# Minibinder mutations against anaerobic dimethyl sulfoxide reductase chain B

The target was anaerobic dimethyl sulfoxide reductase chain B from Haemophilus influenzae.

Target sequence: MEQYGFYFDSERCTGCKTCELACKDYKDLGTEVNFRRIYEYTGGQWNQQADGCWHQNIFAYYMSISCNHCADPACTKVCPTGAMHKNADGFVIVNEEICIGCRYCHMACPYDAPQYDAQKGHMTKCDGCYSRVKSGQKPICVDACPLRALDFAPIDELRTKYGTQASIAPLPPTDITQPNLVVKPNKYARLSGDTSGFLGNPREV

Starting minibinder: PLSPEDRRKLVGILKHKMRQYGEIRPDPEMIKRLFWVIIAQYGVKNPEEAYKKAEELYKKGASAEEIVEAVEELQ

Here is the predicted structure of the unmutated complex.
Amino acid sequence: MEQYGFYFDSERCTGCKTCELACKDYKDLGTEVNFRRIYEYTGGQWNQQADGCWHQNIFAYYMSISCNHCADPACTKVCPTGAMHKNADGFVIVNEEICIGCRYCHMACPYDAPQYDAQKGHMTKCDGCYSRVKSGQKPICVDACPLRALDFAPIDELRTKYGTQASIAPLPPTDITQPNLVVKPNKYARLSGDTSGFLGNPREV
Amino acid sequence: PLSPEDRRKLVGILKHKMRQYGEIRPDPEMIKRLFWVIIAQYGVKNPEEAYKKAEELYKKGASAEEIVEAVEELQ
């Protein structure tokens, strides 16, 4: 199977969280577990001009992100039992039966994609909706997006169609894990490592 | 010991996470756990000594590179 990846259009996304909630419902996730998460990156300020009028250069944009099923995943390298692994079809998967719940994979992943399920005592994460994809469907998050800001396809097709940009702030540099991701940047997008903005929703991610 | 490529990636992870959990959404416990993950990668003889060194350097504002180098020297 060709390597699949996600496309995300930061210009279209409004931060509505429909993709996040669809994933939670489909995967029957607990309240504390989220696979797909929406990051709000924001910056700028209000300034009062000499005439007393207020001027603003406030910007905000969103990143919907889950596991990127990376070409060089940090999560597999730190797993002490081999529970976290990349399968023959190119999906990064957790074998929950041998996972000891140490959370090393979450800490090592620059996207924080692996999540701890406290009820079950093991790690879990986005599996790319592997069963849907094998049956010819798209991941539930892709189908659920009302603005068509997400896609999931062979990564080479996405790169040919949309280009090779794979990170904007607040995402990390791509050379750490080689994510299977394409991002269409918002018109206000800052580069990875930007310090002019901040995360507007730190408690939600 | 880690290959130069794996070392570079570990440094990149630490840089990103130190900013994320030290500045953007502070979480001192996550930072402590991250140091243990780094220490485990090098297999140092005295992990407690390595952890104390990493924590000391972090509190002094050391870079990710400096912290990894110090842990690496203790293996």
């Amino acid at each position: 199977m060709e390597q699949y990846g996600f496309y995300f259009d930061s210009e279209r996304c409004t931060g509505c969280k429909t993709c996040e909630l669809a994933c939670k419902d489909y995967k029957d996730l607990g309240t504390e577990v989220n696979f797909r998460r929406i990051y709000e990156y924001t910056g700028g300020q209000w300034n009062q001009q000499a005439d007393g009028c207020w001027h603003q250069n406030i910007f905000a944009y969103y990143m919907s992100i889950s596991c990127n099923h990376c070409a060089d995943p940090a999560c597999t390298k730190v797993c002490p039992t081999g529970a976290m692994h990349k399968n023959a079809d190119g999906f990064v998967i957790v074998n929950e039966e041998i996972c000891i719940g140490c959370r090393y994979c979450h800490m090592a992943c620059p996207y924080d994609a692996p999540q701890y399920d406290a009820q079950k005592g093991h790690m879990t994460k986005c599996d790319g909706c592997y069963s849907r994809v094998k049956s010819g469907q798209k991941p539930i998050c892709v189908d659920a997006c009302p603005l068509r800001a997400l896609d999931f396809a062979p990564i080479d097709e996405l790169r040919t169609k949309y280009g090779t940009q794979a990170s904007i702030a607040p995402l990390p540099p791509t050379d750490i894990t080689q994510p299977n991701l394409v991002v269409k940047p918002n018109k206000y997008a800052r580069l990875s490592g930007d310090t002019s903005g901040f995360l507007g929703n730190p408690r939600e991610v | 010991p880690l290959s130069p490529e794996d070392r570079r990636k570990l440094v990149g992870i630490l840089k990103h996470k130190m900013r994320q959990y030290g500045e953007i959404r502070p979480d001192p416990e996550m930072i402590k756990r991250l140091f243990w993950v780094i220490i485990a990668q090098y297999g140092v003889k005295n992990p407690e000594e390595a952890y104390k060194k990493a924590e000391e350097l972090y509190k002094k504002g050391a870079s990710a590179e400096e912290i990894v180098e110090a842990v690496e020297e203790l293996q």

Every structure and every effect on binding described here was computed, not measured.

Round 1. Our model suggested that the binder mutations p.Arg19Lys/p.Arg25Ile/p.Val37Ile hindered recognition of the target. Lys19 preserved a hydrogen bond to the backbone of target Asp194, but Ile25, in a binder loop, gave up arginine's salt bridge to target Asp112 and its contacts with Pro202 and Val205. In binder helix 2, position 37 lost target Tyr104. The loop losses were a plausible cause, though not isolated. The starting design remained the running best.

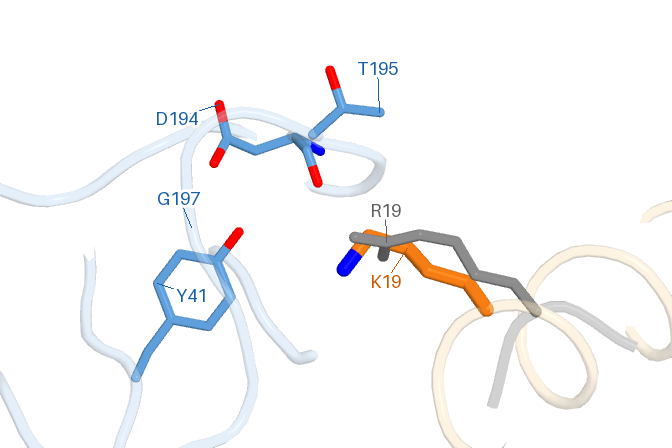
The p.Arg19Lys site, with the old side chain in gray, the new one in orange, and target Tyr41, Asp194, Thr195 and Gly197 in blue. Dashes in these pictures mark polar contacts in a single prediction; the text goes by what most predictions agree on, which may be fewer bonds.

Round 2. With p.His16Val/p.Arg19Leu/p.Arg25Leu/p.Gln41Val, binding was predicted to be poorer. The variant could not be placed reliably on the target, so its contacts were unknown. Binder His16 and Arg19, in helix 1, and Arg25 had all hydrogen-bonded to the target's backbone, which aliphatic side chains cannot do. Removing these polar anchors together may have been the problem.

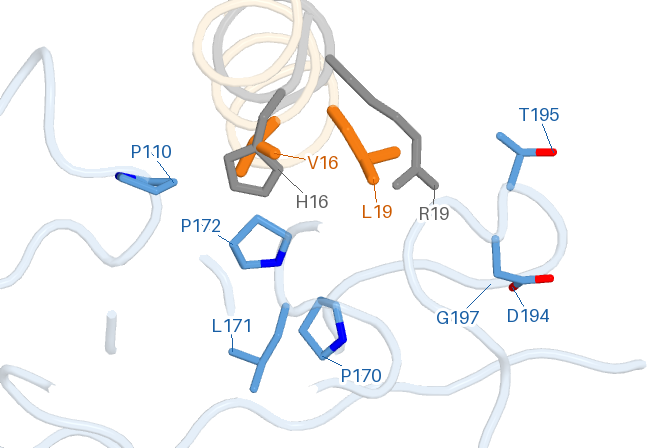
The p.His16Val/p.Arg19Leu sites with target Pro110, Pro172, Asp194 and Thr195.

Round 3. The p.His16Tyr/p.Leu34Arg variant came out as a worse predicted binder. Binder His16 had rested on target Pro110 and bonded to its backbone, whereas the longer tyrosine bonded to the backbone of target Pro170 and lay against Leu171 and Pro172. Arg34 in binder helix 2 added a salt bridge to target Asp112, while binder Arg8 lost its bridge to target Asp175. The new contacts apparently did not repay the old.

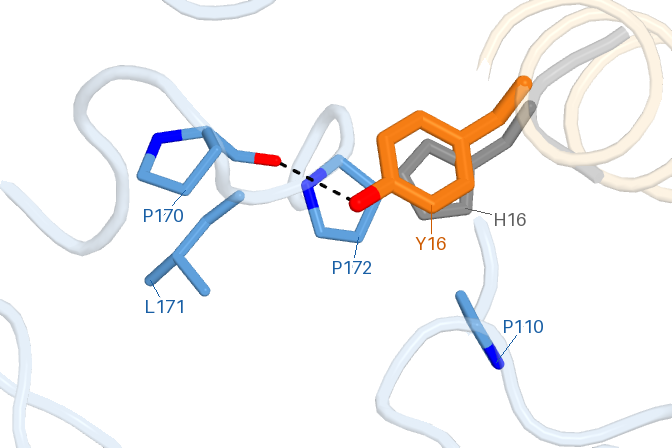
The p.His16Tyr site with target Pro110, Pro170, Leu171 and Pro172.

Round 4. Our calculations indicated that p.Glu5Tyr/p.His16Tyr/p.Arg25Ile/p.Leu34Ile disfavored complex formation. Binder Tyr5 replaced a like-charge approach to target Asp72 with a hydrogen bond, and Ile34 only grazed target Met107, as leucine had. Binder Tyr16 still touched target Pro110, but its hydrogen bond again moved to Pro170. Binder Ile25 traded polar contacts for packing against target Leu199 and Pro202. Either exchange could have outweighed the relief of repulsion.

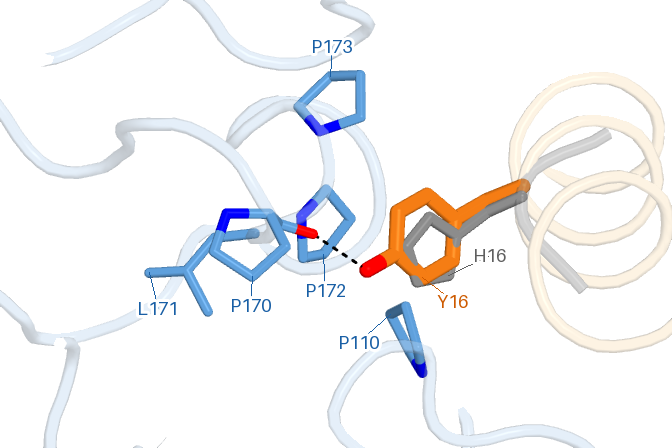
The p.His16Tyr site with target Pro110 and Pro170 through Pro173.

Round 5. The p.Ile13Leu/p.Arg19Phe variant was expected to bind more tightly than the running best. In binder helix 1, position 13 moved its packing from target Ile176 to Ala108 and Pro110, perhaps because leucine branches farther from the backbone. Phe19 exchanged a hydrogen bond for packing along target Gly193, Asp194 and Thr195. Neither mutation was tested alone, and both were carried forward.

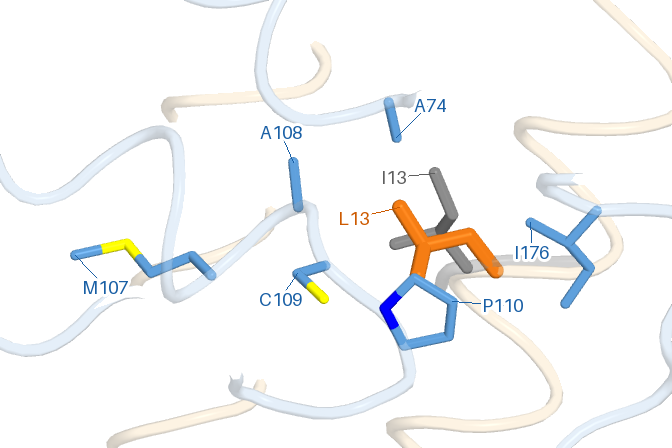
The p.Ile13Leu site with target Ala108, Pro110 and Ile176.

Round 6. The model suggested that p.His16Phe/p.Val37Trp impaired recognition. Binder Phe16 left target Pro110 for Leu171, Pro172 and Pro173, while the bulky Trp37 gained target Ala108 and lost Val78. The salt bridge from binder Asp6 to target Lys77 also disappeared. Like tyrosine, phenylalanine may have been too large for histidine's place, although the tryptophan could equally have been responsible.

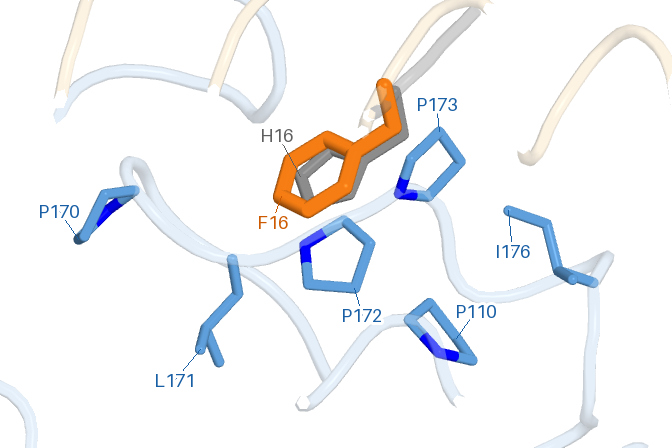
The p.His16Phe site with target Pro110, Leu171, Pro172 and Pro173.

Round 7. With p.Asp6Glu/p.Arg25His, predicted binding was far poorer. Despite keeping its charge, binder Glu6 lost the salt bridge to target Lys77 and found no stable partner. Binder His25 lay against target Leu199 and Pro202 without arginine's bridge to Asp112 or backbone bond to Val205. Losing charge pairs at both ends of binder helix 1 may explain why such conservative-looking mutations cost so much.

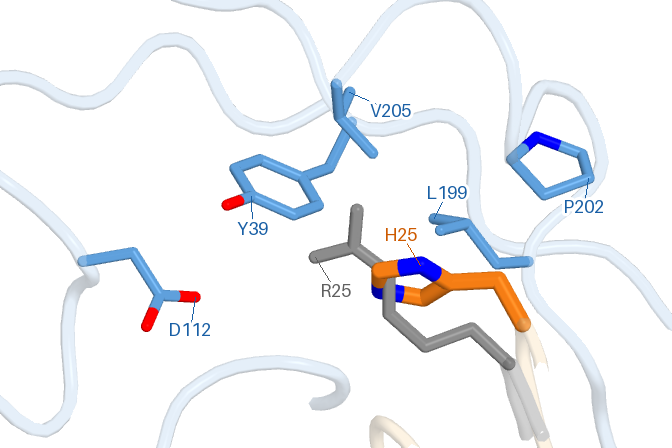
The p.Arg25His site with target Asp112, Leu199, Pro202 and Val205.

Round 8. Our calculations indicated that p.Pro1Gly/p.Gly12Ala/p.Glu23Ile/p.Arg33Gln favored complex formation. The methyl group of binder Ala12 settled against target Ile176, which glycine had hardly reached, and alanine also generally stabilizes a helix better. Binder Gln33 kept arginine's contact with target Met107, while positions 1 and 23 had no persistent contact before or after. Ala12 offered the clearest explanation, though an unproven one. All four mutations joined the running best.

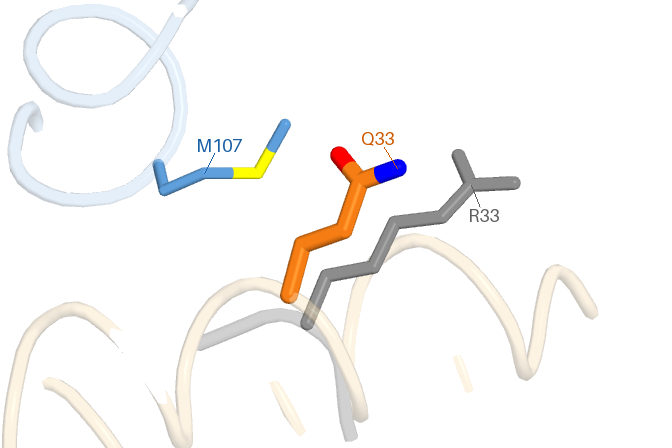
The p.Arg33Gln site with target Met107.

Round 9. The p.Met30Arg/p.Gln33Arg/p.Trp36Arg variant came out about the same in predicted binding. In binder helix 2, Arg30 swapped packing against target His106 and Met107 for a salt bridge to Asp112, while positions 33 and 36 changed little in their contacts. Binder Lys17 lost its bonds to the backbone of target His106 and Met107, so gains and losses may have canceled. The mutations were not kept.

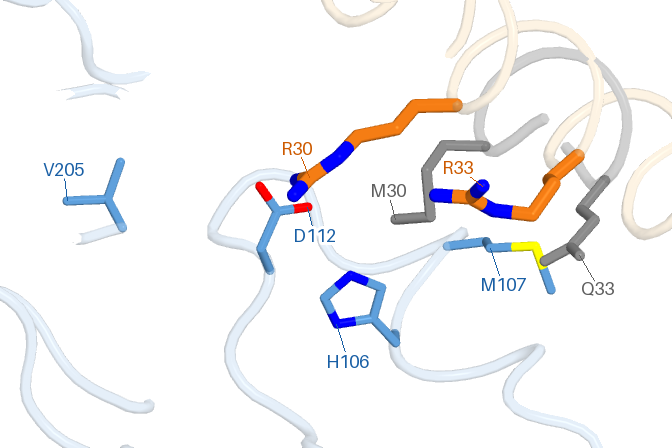
The p.Met30Arg/p.Gln33Arg sites with target His106, Met107 and Asp112.

Round 10. The p.Ala12Met/p.Leu13Phe/p.Lys17Leu/p.Tyr21Lys variant was expected to bind far less tightly than the running best. No trustworthy bound arrangement emerged. Binder Lys17 had paired with target Asp112 and bonded to the backbone of His106, Met107 and Cys109, and binder Tyr21 had bonded to the same aspartate. Leucine could not sustain that network, and the larger side chains at 12 and 13 may have added crowding.

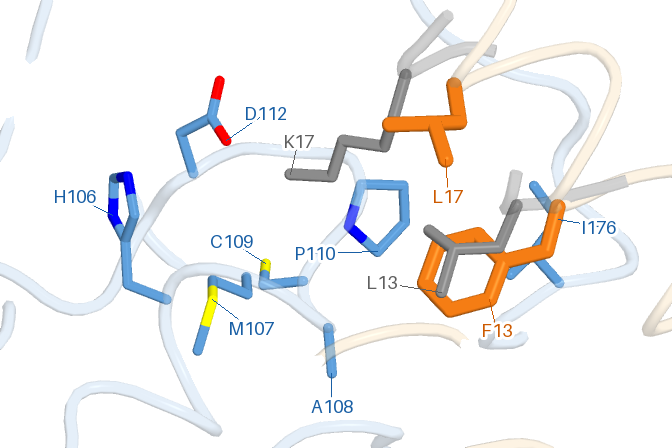
The p.Leu13Phe/p.Lys17Leu sites with target His106 through Pro110, Asp112 and Ile176.

Round 11. Our model suggested that p.Leu13Ile/p.Phe19Gln/p.Ile23Glu/p.Glu69Lys hindered recognition. Binder Ile13 lost target Pro110 and regained Ile176, while Gln19 hydrogen-bonded to the backbone of target Gly193 and Asp194. Binder positions 23 and 69 made no lasting contact, but Arg8 and Arg25 lost their salt bridges. The result fitted a preference for leucine at 13 without establishing it.

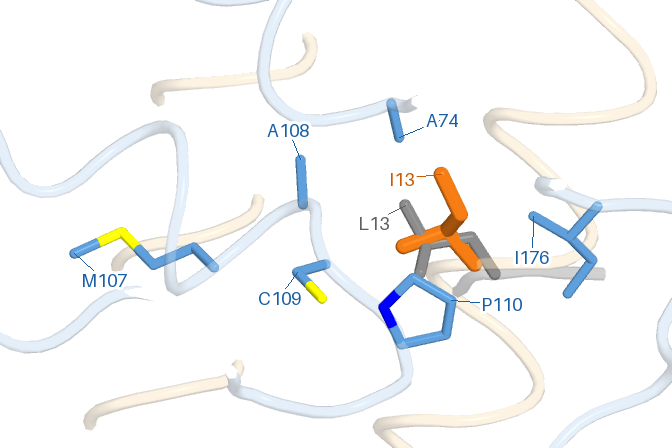
The p.Leu13Ile site with target Ala108, Pro110 and Ile176.

Round 12. With p.Gln20Phe/p.Met30Arg/p.Ala40Lys, binding was predicted to be better. Binder Phe20 and Lys40 turned glancing contacts into packing against target Pro170 and Tyr104, respectively. Aromatic rings generally sit well against proline, as lysine's long chain does against tyrosine. Binder Arg30 bonded to target His106 and paired with Asp112, whose bridge to binder Arg25 was lost. Since Arg30 had also appeared in the neutral round 9, the new packing may have mattered more. All three mutations were carried forward.

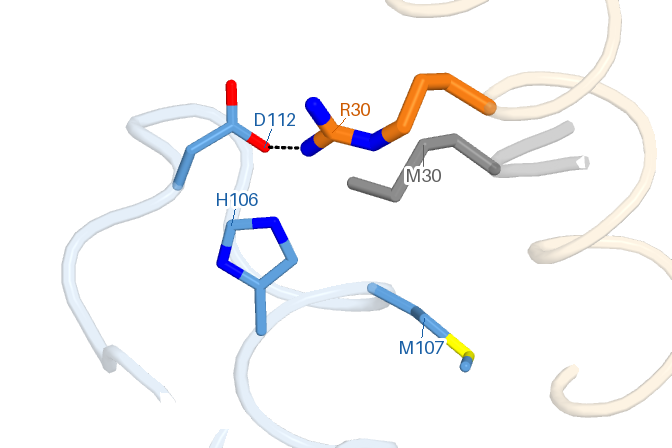
The p.Met30Arg site with target His106, Met107 and Asp112.

Round 13. The calculations indicated that p.Phe19Arg/p.Leu34Met favored complex formation. The restored binder Arg19 lay along target Gly193 and Thr195, without phenylalanine's contact with Asp194, and Met34 only brushed target Met107. These local contacts did not explain the gain. Elsewhere, binder His16 recovered its packing and backbone bond at target Pro110, and binder Ile23 reached target Thr195, which may have helped. This variant became the running best.

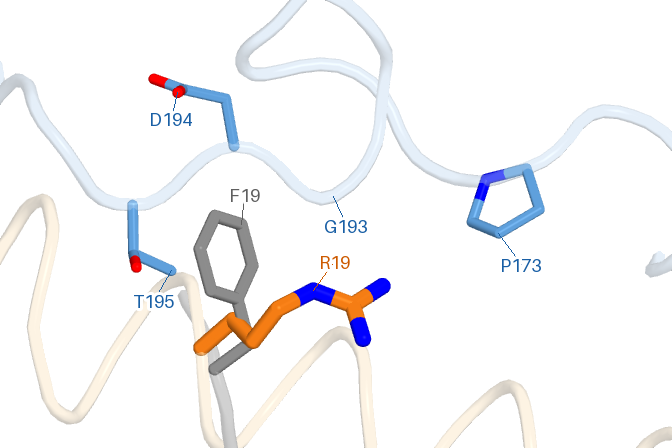
The p.Phe19Arg site with target Pro173, Gly193, Asp194 and Thr195.

Round 14. For p.Ala12Ile/p.Trp36Leu, the prediction was worse binding. Binder Ile12 touched target Pro173 as well as Ile176, while Leu36 lost tryptophan's faint contact with target Tyr104. The binder shifted, and its Asp6 and Lys9 lost their salt bridges to target Lys77 and Asp72, respectively. Extra bulk at 12 may have displaced the start of helix 1.

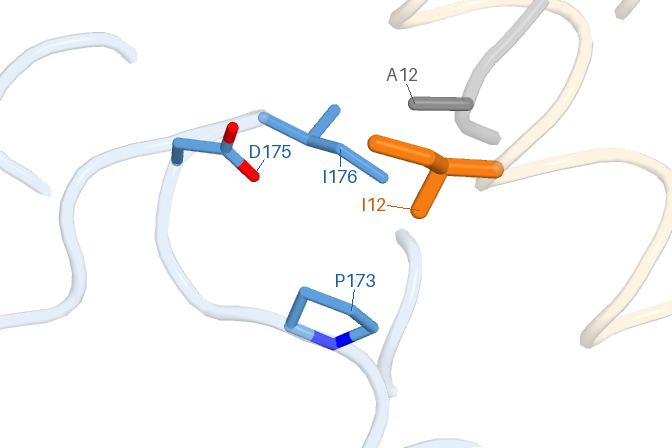
The p.Ala12Ile site with target Pro173, Asp175 and Ile176.

Round 15. The p.Ala12Ile/p.Leu13Val/p.Lys17Ser/p.Ile24Tyr variant was expected to bind less tightly than the running best. Binder Tyr24 kept the main-chain bond to target Leu199 and reached Asp194 and Gly197. However, the short Ser17 made none of lysine's contacts, and binder Val13 left target Ala108 and Pro110 for Ile176. Binder His16 also lost target Pro110. Gains at the helix end apparently could not offset losses at its center.

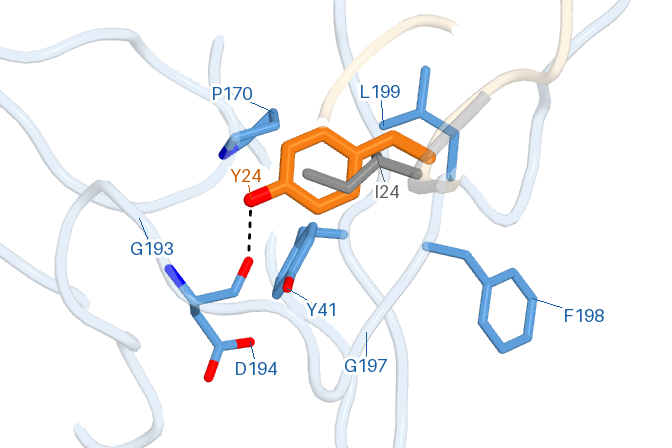
The p.Ile24Tyr site with target Tyr41, Pro170, Asp194, Phe198 and Leu199.

Round 16. Our model suggested that p.Lys9Tyr/p.Arg30Ser greatly hindered recognition. Binder Tyr9 kept target Ile176 and bonded to the backbone of Ala108, but forfeited the salt bridge to Asp72. The binder shifted, and its Asp6 lost target Lys77. Binder Arg30 had by then only skimmed target His106, and Ser30 made no stable contact. Position 9 therefore seemed the likelier cause, although both mutations removed positive charge.

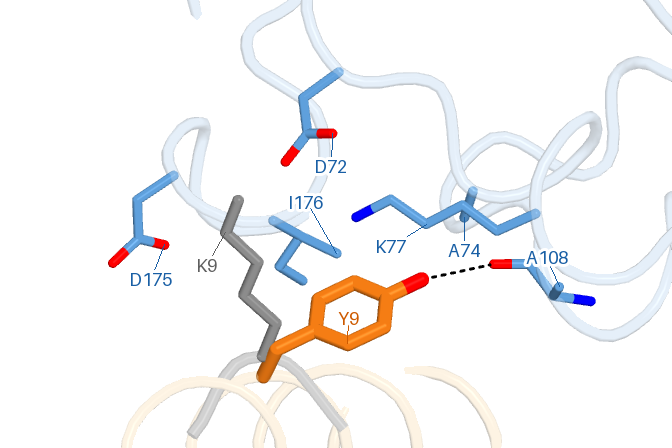
The p.Lys9Tyr site with target Asp72, Lys77, Ala108 and Ile176.

The best design overall came from round 13, with a confidently modelled interface and far better predicted binding than the start. It carried p.Pro1Gly/p.Gly12Ala/p.Ile13Leu/p.Gln20Phe/p.Glu23Ile/p.Met30Arg/p.Arg33Gln/p.Leu34Met/p.Ala40Lys.

Final minibinder: GLSPEDRRKLVALLKHKMRFYGIIRPDPERIKQMFWVIIKQYGVKNPEEAYKKAEELYKKGASAEEIVEAVEELQ

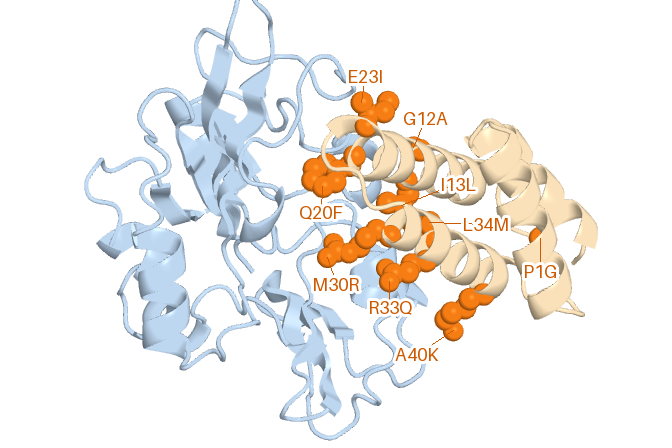
The final complex, with the target in pale blue, the binder in pale orange, and side chains that differ from the start as orange spheres.

The predictions favored an interface carried mainly by binder helix 1. At its center, they favored Leu13 against target Ala108 and Pro110, and His16 packing and hydrogen-bonding at target Pro110. Binder Lys17 supplied a positive charge for target Asp112 and bonds to the nearby backbone, with binder Tyr21 bonding to the same aspartate. Near the helix start, the preferred pattern was a small Ala12 against target Ile176, with binder Asp6, Arg8 and Lys9 complementing target Lys77, Asp175 and Asp72, respectively.

Toward the helix end, the predictions favored hydrophobic Phe20 and Ile24 on the target patch formed by Tyr39, Tyr41, Pro170, Phe198 and Leu199, followed by binder Arg25 against target Pro202. Binder position 19 accommodated arginine or phenylalanine. Helix 2 added packing from Gln33, Val37 and Lys40 across target Val78, Tyr104, Met107 and Ala108.

The predictions disfavored variants that replaced binder His16, Lys17 or Arg25, enlarged Ala12 or Val37, or broke the charge pairs at 6 and 9, even when new contacts appeared. Because every round combined mutations, each of these single-position preferences remained an inference.